The starting design was a 120-residue nanobody (VHH) with no reliably predicted way of sitting on its target, the large ribosomal subunit protein uL23 from Nitrososphaeria. All structures and binding outcomes described here were computed, and none was measured.

Target sequence: MSKEIDDNIHSIILRPYITEKTFNLIEKENKLTFIVADSASKKDVSEAIKTMYEGNVKEVNIFRTIQGKKAIIRFVKDDEARQLATRLGLV

Starting nanobody: QVKLQQSGGGLVQPGGSLRLSCAASESLLGISYWGWYRQAPGNQRELVATITERGRARYADSVKGRFTISRDNAKNTVYLQMNNLEPGDTAVYYCNLRLQRAFRPGQNYWGQGTQVTVSS

In silico complex, binder last:
């Protein structure tokens, strides 16, 4: 199977994570936050965002919390996080 | 609840063509990501093609140049046009819809499957 079709990317992004704080990241820092699979690396998250949501990823920060592994994605284009959040129905 | 209804498929000679369709039971809100998978007897299910919300298609090497995935958002339907079919394409084909919506885990829907048989 071709590397360009990676079935594992479907299991990387679990759900958007929206709180008052992460909403401010959307508006002020062009960042969107997701809960991701426990096994996910920065590379996995970046590829999943690029492939499934067609996002232009600039930076991914991953950290573990009590709710699970979280990824904060910073986008290349201004306002891209807000636009994606709108498409997801978050705002 | 979203249900996927497949149609198309059947028996065809090598070199022939078939078109598969997969329709969702309702309008899709959120970001939708469609795929076609296939499973031959004794084999694991394999990914054949995907198409993004904005229409970007990707293909397995084994079907590049012969298969085309497309979508019609107005009909909530994904298609797989299969040309130059080979006996190795014989399998049950499944459509898959991954739907990401606000405030919910991503949802994963499968069609019922349709048999494609390529034999002389």
């Amino acid at each position: 199977m071709s590397k360009e079709i990676d079935d594992n990317i479907h299991s990387i992004i679990l759900r958007p994570y929206i709180t008052e704080k992460t909403f401010n990241l959307i508006e002020k820092e062009n960042k969107l936050t997701f809960i991701v699979a426990d096994s996910a690396s920065k590379k996995d998250v970046s590829e999943a965002i690029k492939t499934m949501y067609e996002g232009n990823v600039k930076e991914v920060n991953i950290f573990r919390t009590i709710q699970g592994k979280k990824a904060i994605i910073r986008f290349v284009k201004d306002d891209e996080a807000r636009q994606l959040a709108t498409r997801l129905g978050l705002v | 609840q979203v249900k996927l209804q497949q149609s198309g498929g059947g028996l065809v000679q090598p070199g022939g063509s078939l078109r598969l369709s997969c329709a969702a039971s309702e309008s899709l809100l959120g970001i939708s990501y469609w795929g076609w998978y296939r499973q031959a007897p004794g084999n694991q299910r394999e990914l054949v093609a995907t198409i993004t919300e904005r229409g970007r298609a990707r293909y397995a090497d084994s079907v590049k140049g012969r298969f085309t995935i497309s979508r019609d958002n107005a009909k909530n339907t994904v298609y797989l046009q299969m040309n130059n079919l080979e006996p190795g394409d014989t399998a049950v084909y499944y459509c898959n819809l991954r739907l990401q919506r606000a405030f919910r885990p991503g949802q994963n829907y499968w069609g019922q499957g349709t048999q494609v048989t390529v034999s002389s």

Residues are numbered sequentially along each chain, without an antibody numbering scheme. Each variant was built on and compared with the parent sequence, the best design up to that point.

## Variant 1: Tyr33Thr and Tyr59Val

For binding the target, Tyr33Thr with Tyr59Val was predicted to be detrimental. Two aromatic side chains, in the binder's CDR1 and CDR2 loops respectively, became small branched ones. Neither design had a dependable placement, so contacts could not explain the loss. Both tyrosines stayed.

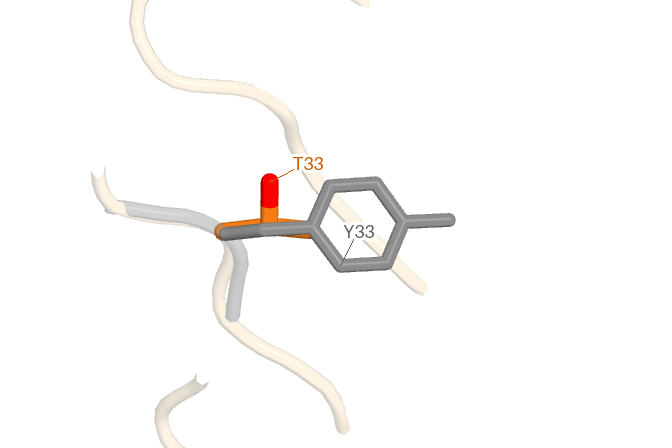
Tyr33Thr is shown with the old binder laid onto the new pose, the old side chain gray and the new one orange; target residues, blue in other close-ups, are too distant to appear. These views use one predicted model apiece and draw its polar contacts as dashes; the text follows the consensus of the predictions, so the two can differ.

## Variant 2: Arg98Ile and Ala102Val

The variant carrying Arg98Ile and Ala102Val was computationally classed as affinity-reducing. These swaps removed a positive charge and made CDR3 more hydrophobic, but the binder's position remained uncertain, and they were dropped.

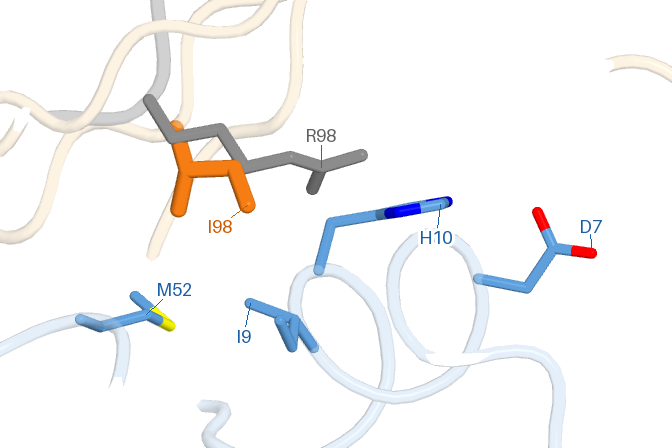
Arg98Ile is shown with target Asp7, Ile9, His10 and Met52.

## Variant 3: Arg98Ile and Asn108Asp

Had Arg98Ile and Asn108Asp been adopted, the target would have been held more weakly, according to the prediction. CDR3 lost a positive charge and gained a negative one without finding a well-defined interface.

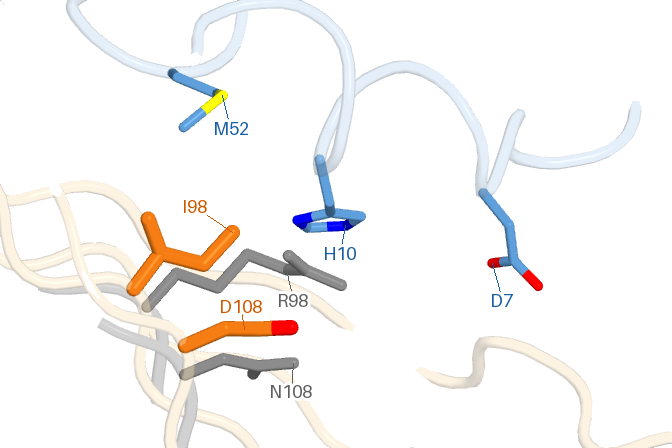
Arg98Ile and Asn108Asp appear with target Asp7, His10 and Met52.

## Variant 4: Ile31Thr, Arg56Asp and Pro105Phe

With Ile31Thr, Arg56Asp and Pro105Phe, the binder ended up binding worse in the model. CDR1 became more polar, a CDR2 charge was reversed, and CDR3 traded a rigid proline for an aromatic ring. No trustworthy contacts emerged, and the swaps were discarded.

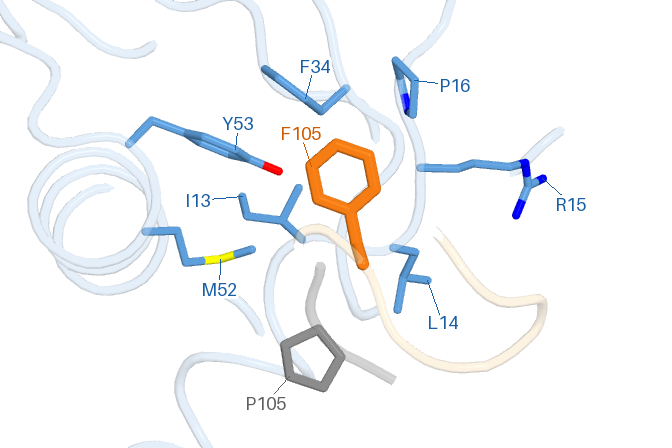
Pro105Phe is shown, with the old binder laid onto the new pose, among target residues including Leu14, Pro16, Phe34 and Tyr53.

## Variant 5: Thr52Tyr, Gln100Tyr and Arg101Trp

Following Thr52Tyr, Gln100Tyr and Arg101Trp, the nanobody was predicted to bind more weakly. Aromatic rings can bury considerable surface, but adding them to CDR2 and CDR3 produced no settled binding mode. The parent sequence stood.

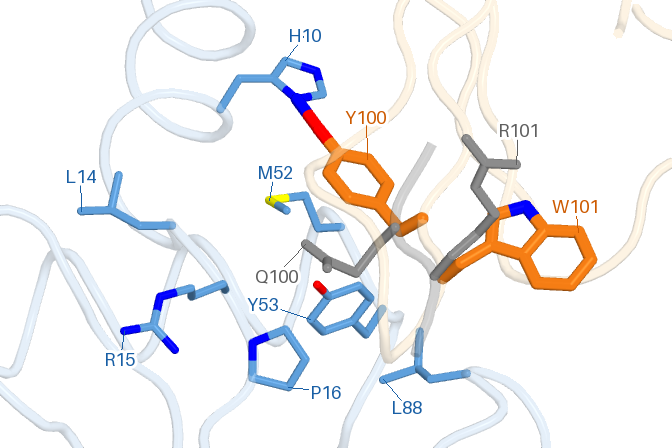
Gln100Tyr and Arg101Trp appear with target residues including His10, Pro16, Tyr53 and Leu88.

## Variant 6: Thr52His and Arg54Ala

As far as predicted binding went, Thr52His with Arg54Ala was detrimental. CDR2 gained an imidazole ring and lost a long cationic side chain. With placement still unresolved, the cause was unclear, and neither swap was kept.

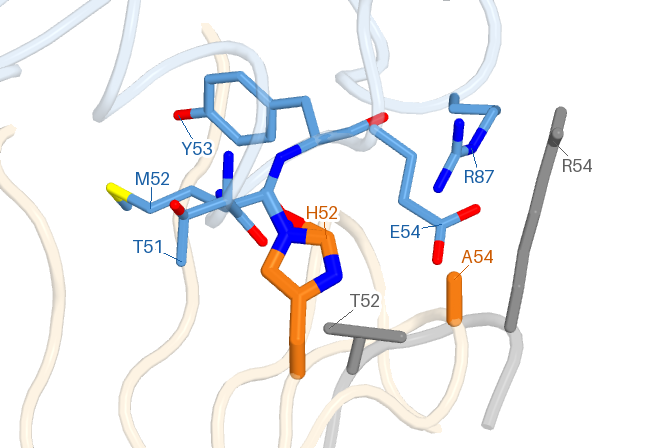
Thr52His and Arg54Ala are shown with target Thr51, Met52, Tyr53, Glu54 and Arg87.

## Variant 7: Arg98Ile, Gln100Phe and Phe103Gly

The combination of Arg98Ile, Gln100Phe and Phe103Gly was modelled as affinity-reducing and set aside. It moved an aromatic ring earlier in CDR3 and added a flexible glycine, again without a reliable interface. Arg98Ile had never appeared alone, so its own effect remained unknown.

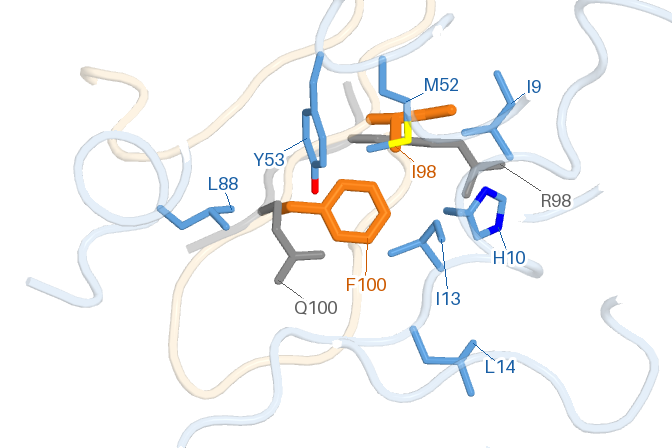
Gln100Phe and Arg98Ile appear with target residues including His10, Ile13, Tyr53 and Leu88.

## Variant 8: Leu99Thr and Arg104Glu

With Leu99Thr and Arg104Glu, the target was expected to be held far more tightly, and this variant became the parent sequence. The binder now took a definite position, yet neither new CDR3 residue did much at the interface. Thr99 made no consistent contact, and Glu104 only grazed target Arg15 and Pro16.

Removing a positive charge near target Arg15 may have relieved repulsion, or the threonine may have altered the loop's preferred shape. Direct contacts did not account for so large a gain.

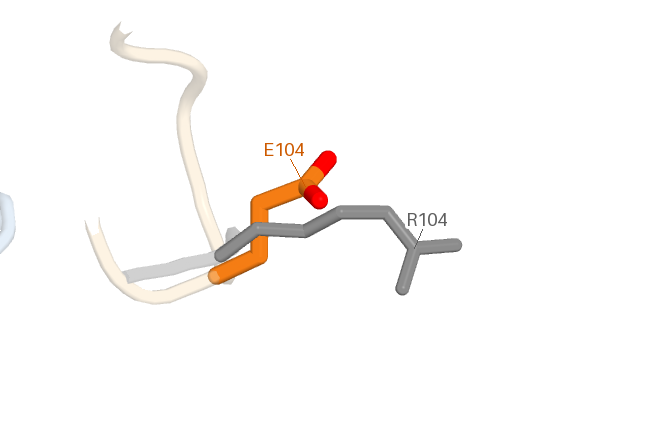
Arg104Glu is shown with no target residue close enough to be drawn.

## Variant 9: Tyr33Met, Thr52Tyr and Gly106Tyr

As for Tyr33Met, Thr52Tyr and Gly106Tyr, the binder ended up with far worse predicted binding, and the swaps were rejected. Binder Tyr33 had hydrogen-bonded to target His10 and rested against both His10 and Met52; methionine kept only the Met52 contact. Binder Thr52 had hydrogen-bonded to target Glu54, whereas the longer tyrosine bonded to His10 and lay against it, Thr51 and Met52. Binder Tyr106 preserved glycine's backbone hydrogen bond with target Leu14, adding packing against Ile13 and Met52 and a hydrogen bond to Tyr53.

Elsewhere, binder Arg98 gained a salt bridge to target Asp7. However, binder Glu53 lost its salt bridge to target Arg87, and binder Arg58 lost its polar links to target Glu47 and Thr51. The new contacts apparently could not offset the disruption around CDR1 and CDR2.

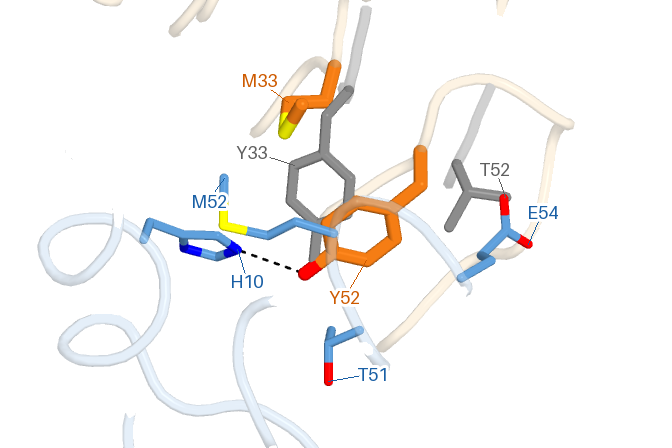
Thr52Tyr and Tyr33Met appear with target His10, Thr51, Met52 and Glu54.

## Variant 10: Tyr59Ile and Arg98Asp

Following Tyr59Ile and Arg98Asp, computed binding was far weaker, and the binder lost its defined placement. In the parent sequence, which was retained, Tyr59 only brushed target Ile5, while Arg98 lay against target His10 and hydrogen-bonded to its backbone. A short aspartate probably could not replace those contacts and may have been repelled by target Asp7.

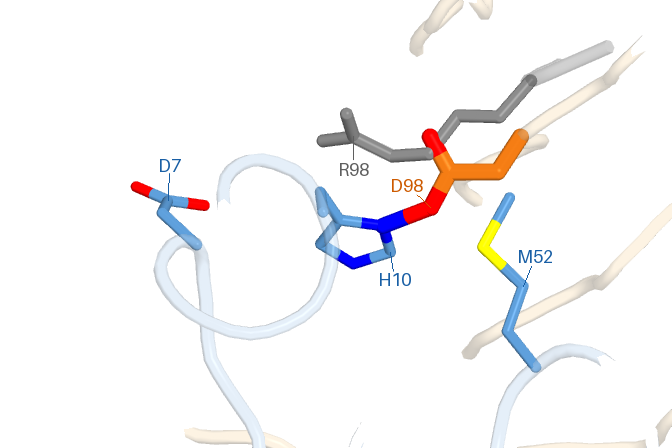
Arg98Asp is shown with target Asp7, His10 and Met52.

## Variant 11: Gly30Ser and Arg54Tyr

For target binding, Gly30Ser with Arg54Tyr was predicted to be strongly detrimental and was not kept. Binder Gly30 had skimmed target Arg87, while binder Arg54 had leaned on target Glu54, close to the like-charged Arg87. Despite removing that potential repulsion, the variant could not be reliably placed. Losing a cation beside Glu54, or glycine's backbone freedom, may have mattered more.

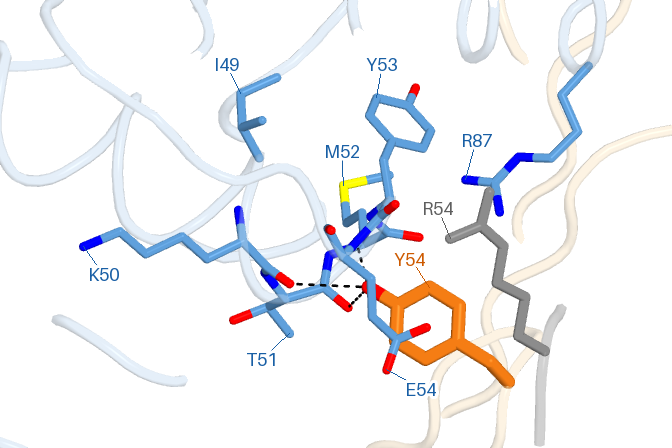
Arg54Tyr appears with target residues including Lys50, Glu54 and Arg87.

## Variant 12: Arg54Lys, Arg56Tyr and Tyr59Glu

The model classed Arg54Lys, Arg56Tyr and Tyr59Glu together as sharply affinity-reducing, so the parent sequence remained. Binder Arg54 had rested on target Glu54, while Arg56 and Tyr59 had made only glancing contact with target Glu54 and Ile5, respectively. Although lysine preserved the charge at position 54, the interface became uncertain, leaving the responsible swap unidentified.

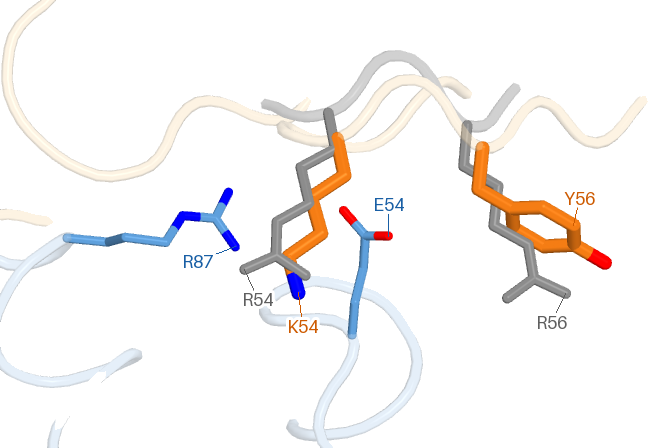
Arg54Lys and Arg56Tyr are shown with target Glu54 and Arg87.

## Variant 13: Gln100Leu and Glu104Tyr

With Gln100Leu and Glu104Tyr in place, the target was predicted to be held more tightly, and both swaps entered the parent sequence. Binder Gln100 had contacted target Pro16, Tyr53 and Leu88, with a hydrogen bond to Tyr53. Leucine gave up that bond but kept the packing and extended it to target Ile13, Arg15 and Phe34. Binder Tyr104, like the glutamate before it, only grazed target Arg15 and Pro16, and binder Arg58 lost its salt bridge to target Glu47.

A nonpolar side chain in this largely hydrophobic patch was the likeliest source of the gain, though leucine was never tested alone. The earlier tyrosine and phenylalanine at position 100 had come with other swaps and no settled interface, so they offered little comparison.

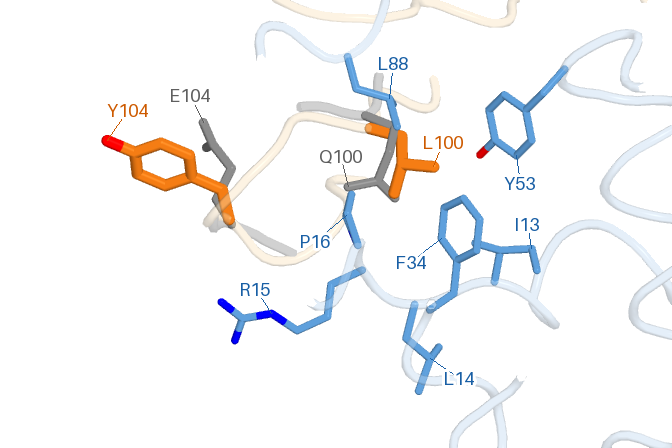
Gln100Leu and Glu104Tyr appear with target residues including Ile13, Pro16, Phe34, Tyr53 and Leu88.

## Variant 14: Gly30Ser and Arg98Tyr

As for Gly30Ser and Arg98Tyr, the modelled binder ended up binding far worse, and both were discarded. Ser30 kept glycine's light touch on target Arg87 but not on Leu88. Tyr98 retained arginine's hydrogen bond to the target His10 backbone and added one to the Ile13 backbone, but its packing shifted from His10 to Met52.

Binder Tyr33 lost its hydrogen bond to target His10, and framework residues Tyr37 and Leu47 lost packing against target Asp7 and Ile5, respectively. New contacts formed with target Asp6, Thr51 and Glu54, suggesting that the bulky ring may have nudged the binder into a poorer fit.

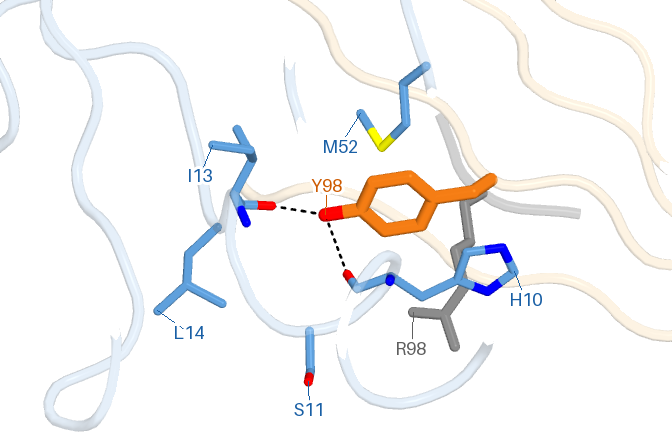
Arg98Tyr is shown with target His10, Ser11, Ile13, Leu14 and Met52.

## Variant 15: Thr50Trp, Arg54His and Tyr104Met

Following Thr50Trp, Arg54His and Tyr104Met, the nanobody was expected to bind far more weakly and had no dependable placement. Binder Thr50 had lightly touched target Ile5 and His10, where tryptophan may not have fitted. Histidine may also have replaced Arg54 poorly against target Glu54, whereas Tyr104 had little contact to lose. None was carried forward.

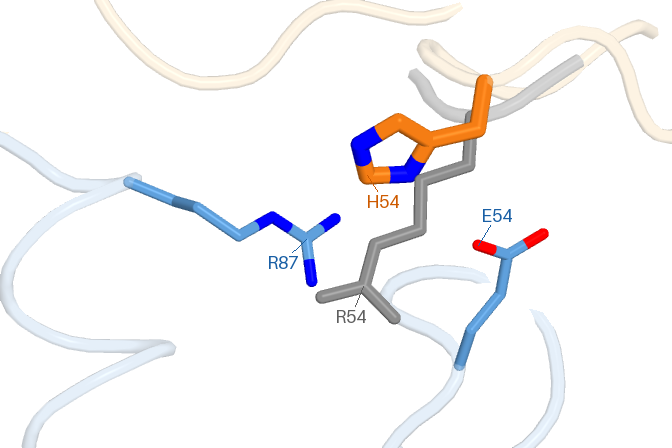
Arg54His appears with target Glu54 and Arg87.

## Variant 16: Asn96Arg, Arg98Leu and Gly106Ile

As far as predicted binding went, Asn96Arg, Arg98Leu and Gly106Ile were jointly beneficial and were kept. Binder Asn96 had made no consistent contact, but arginine formed a salt bridge with target Asp7. Leu98 still lay against target His10, without the former hydrogen bond to its backbone. Ile106 kept the backbone pairing with target Leu14 and added packing against it, while binder Leu100 lost its packing against target Arg15.

In effect, CDR3 moved a positive charge to where it met an acidic partner and gained nonpolar surface. Either could have helped.

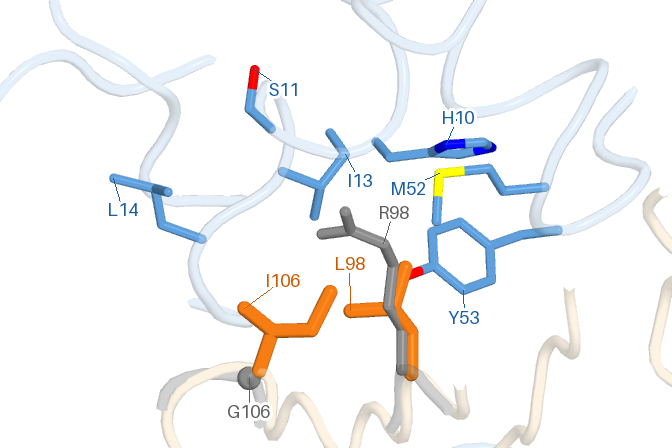
Gly106Ile and Arg98Leu are shown with target residues including His10, Ile13, Leu14 and Met52.

## The resulting design

Variant 16 was the best design overall, with far better predicted binding than the start. It carried Asn96Arg, Arg98Leu, Leu99Thr, Gln100Leu, Arg104Tyr and Gly106Ile, all in CDR3.

Final nanobody: QVKLQQSGGGLVQPGGSLRLSCAASESLLGISYWGWYRQAPGNQRELVATITERGRARYADSVKGRFTISRDNAKNTVYLQMNNLEPGDTAVYYCRLLTLRAFYPIQNYWGQGTQVTVSS

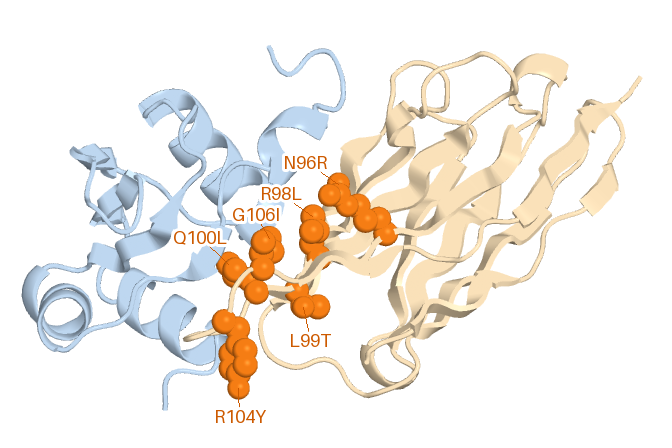
The whole final complex is shown with the target pale blue, the binder pale orange and the side chains that differ from the start as orange spheres.

## What this target wanted

The predictions favored a largely nonpolar CDR3 face: Leu100 against target Pro16, Tyr53 and Leu88, Phe103 against Ile18 and Leu90, and Leu98 against His10. Binder Ala102 and Ile106 secured the loop through backbone hydrogen bonds with target Leu88 and Leu14, and Ile31 in CDR1 extended the hydrophobic contact.

Around this face, they favored matched polar partners. Binder Arg96 paired with target Asp7, and binder Tyr33 and Tyr37 hydrogen-bonded to target His10, with framework Leu47 packed alongside. In CDR2, the small Thr52 and the cationic Arg54 met target Glu54, while the acidic Glu53 paired with target Arg87.

The predictions disfavored variants that replaced binder Tyr33, Thr52, Arg54 or Tyr59, or that placed serine at 30, tryptophan at 50, or aspartate or tyrosine at 98. Arginine at 104 may also be worth avoiding. Because every swap came with others, these preferences were inferred from combinations.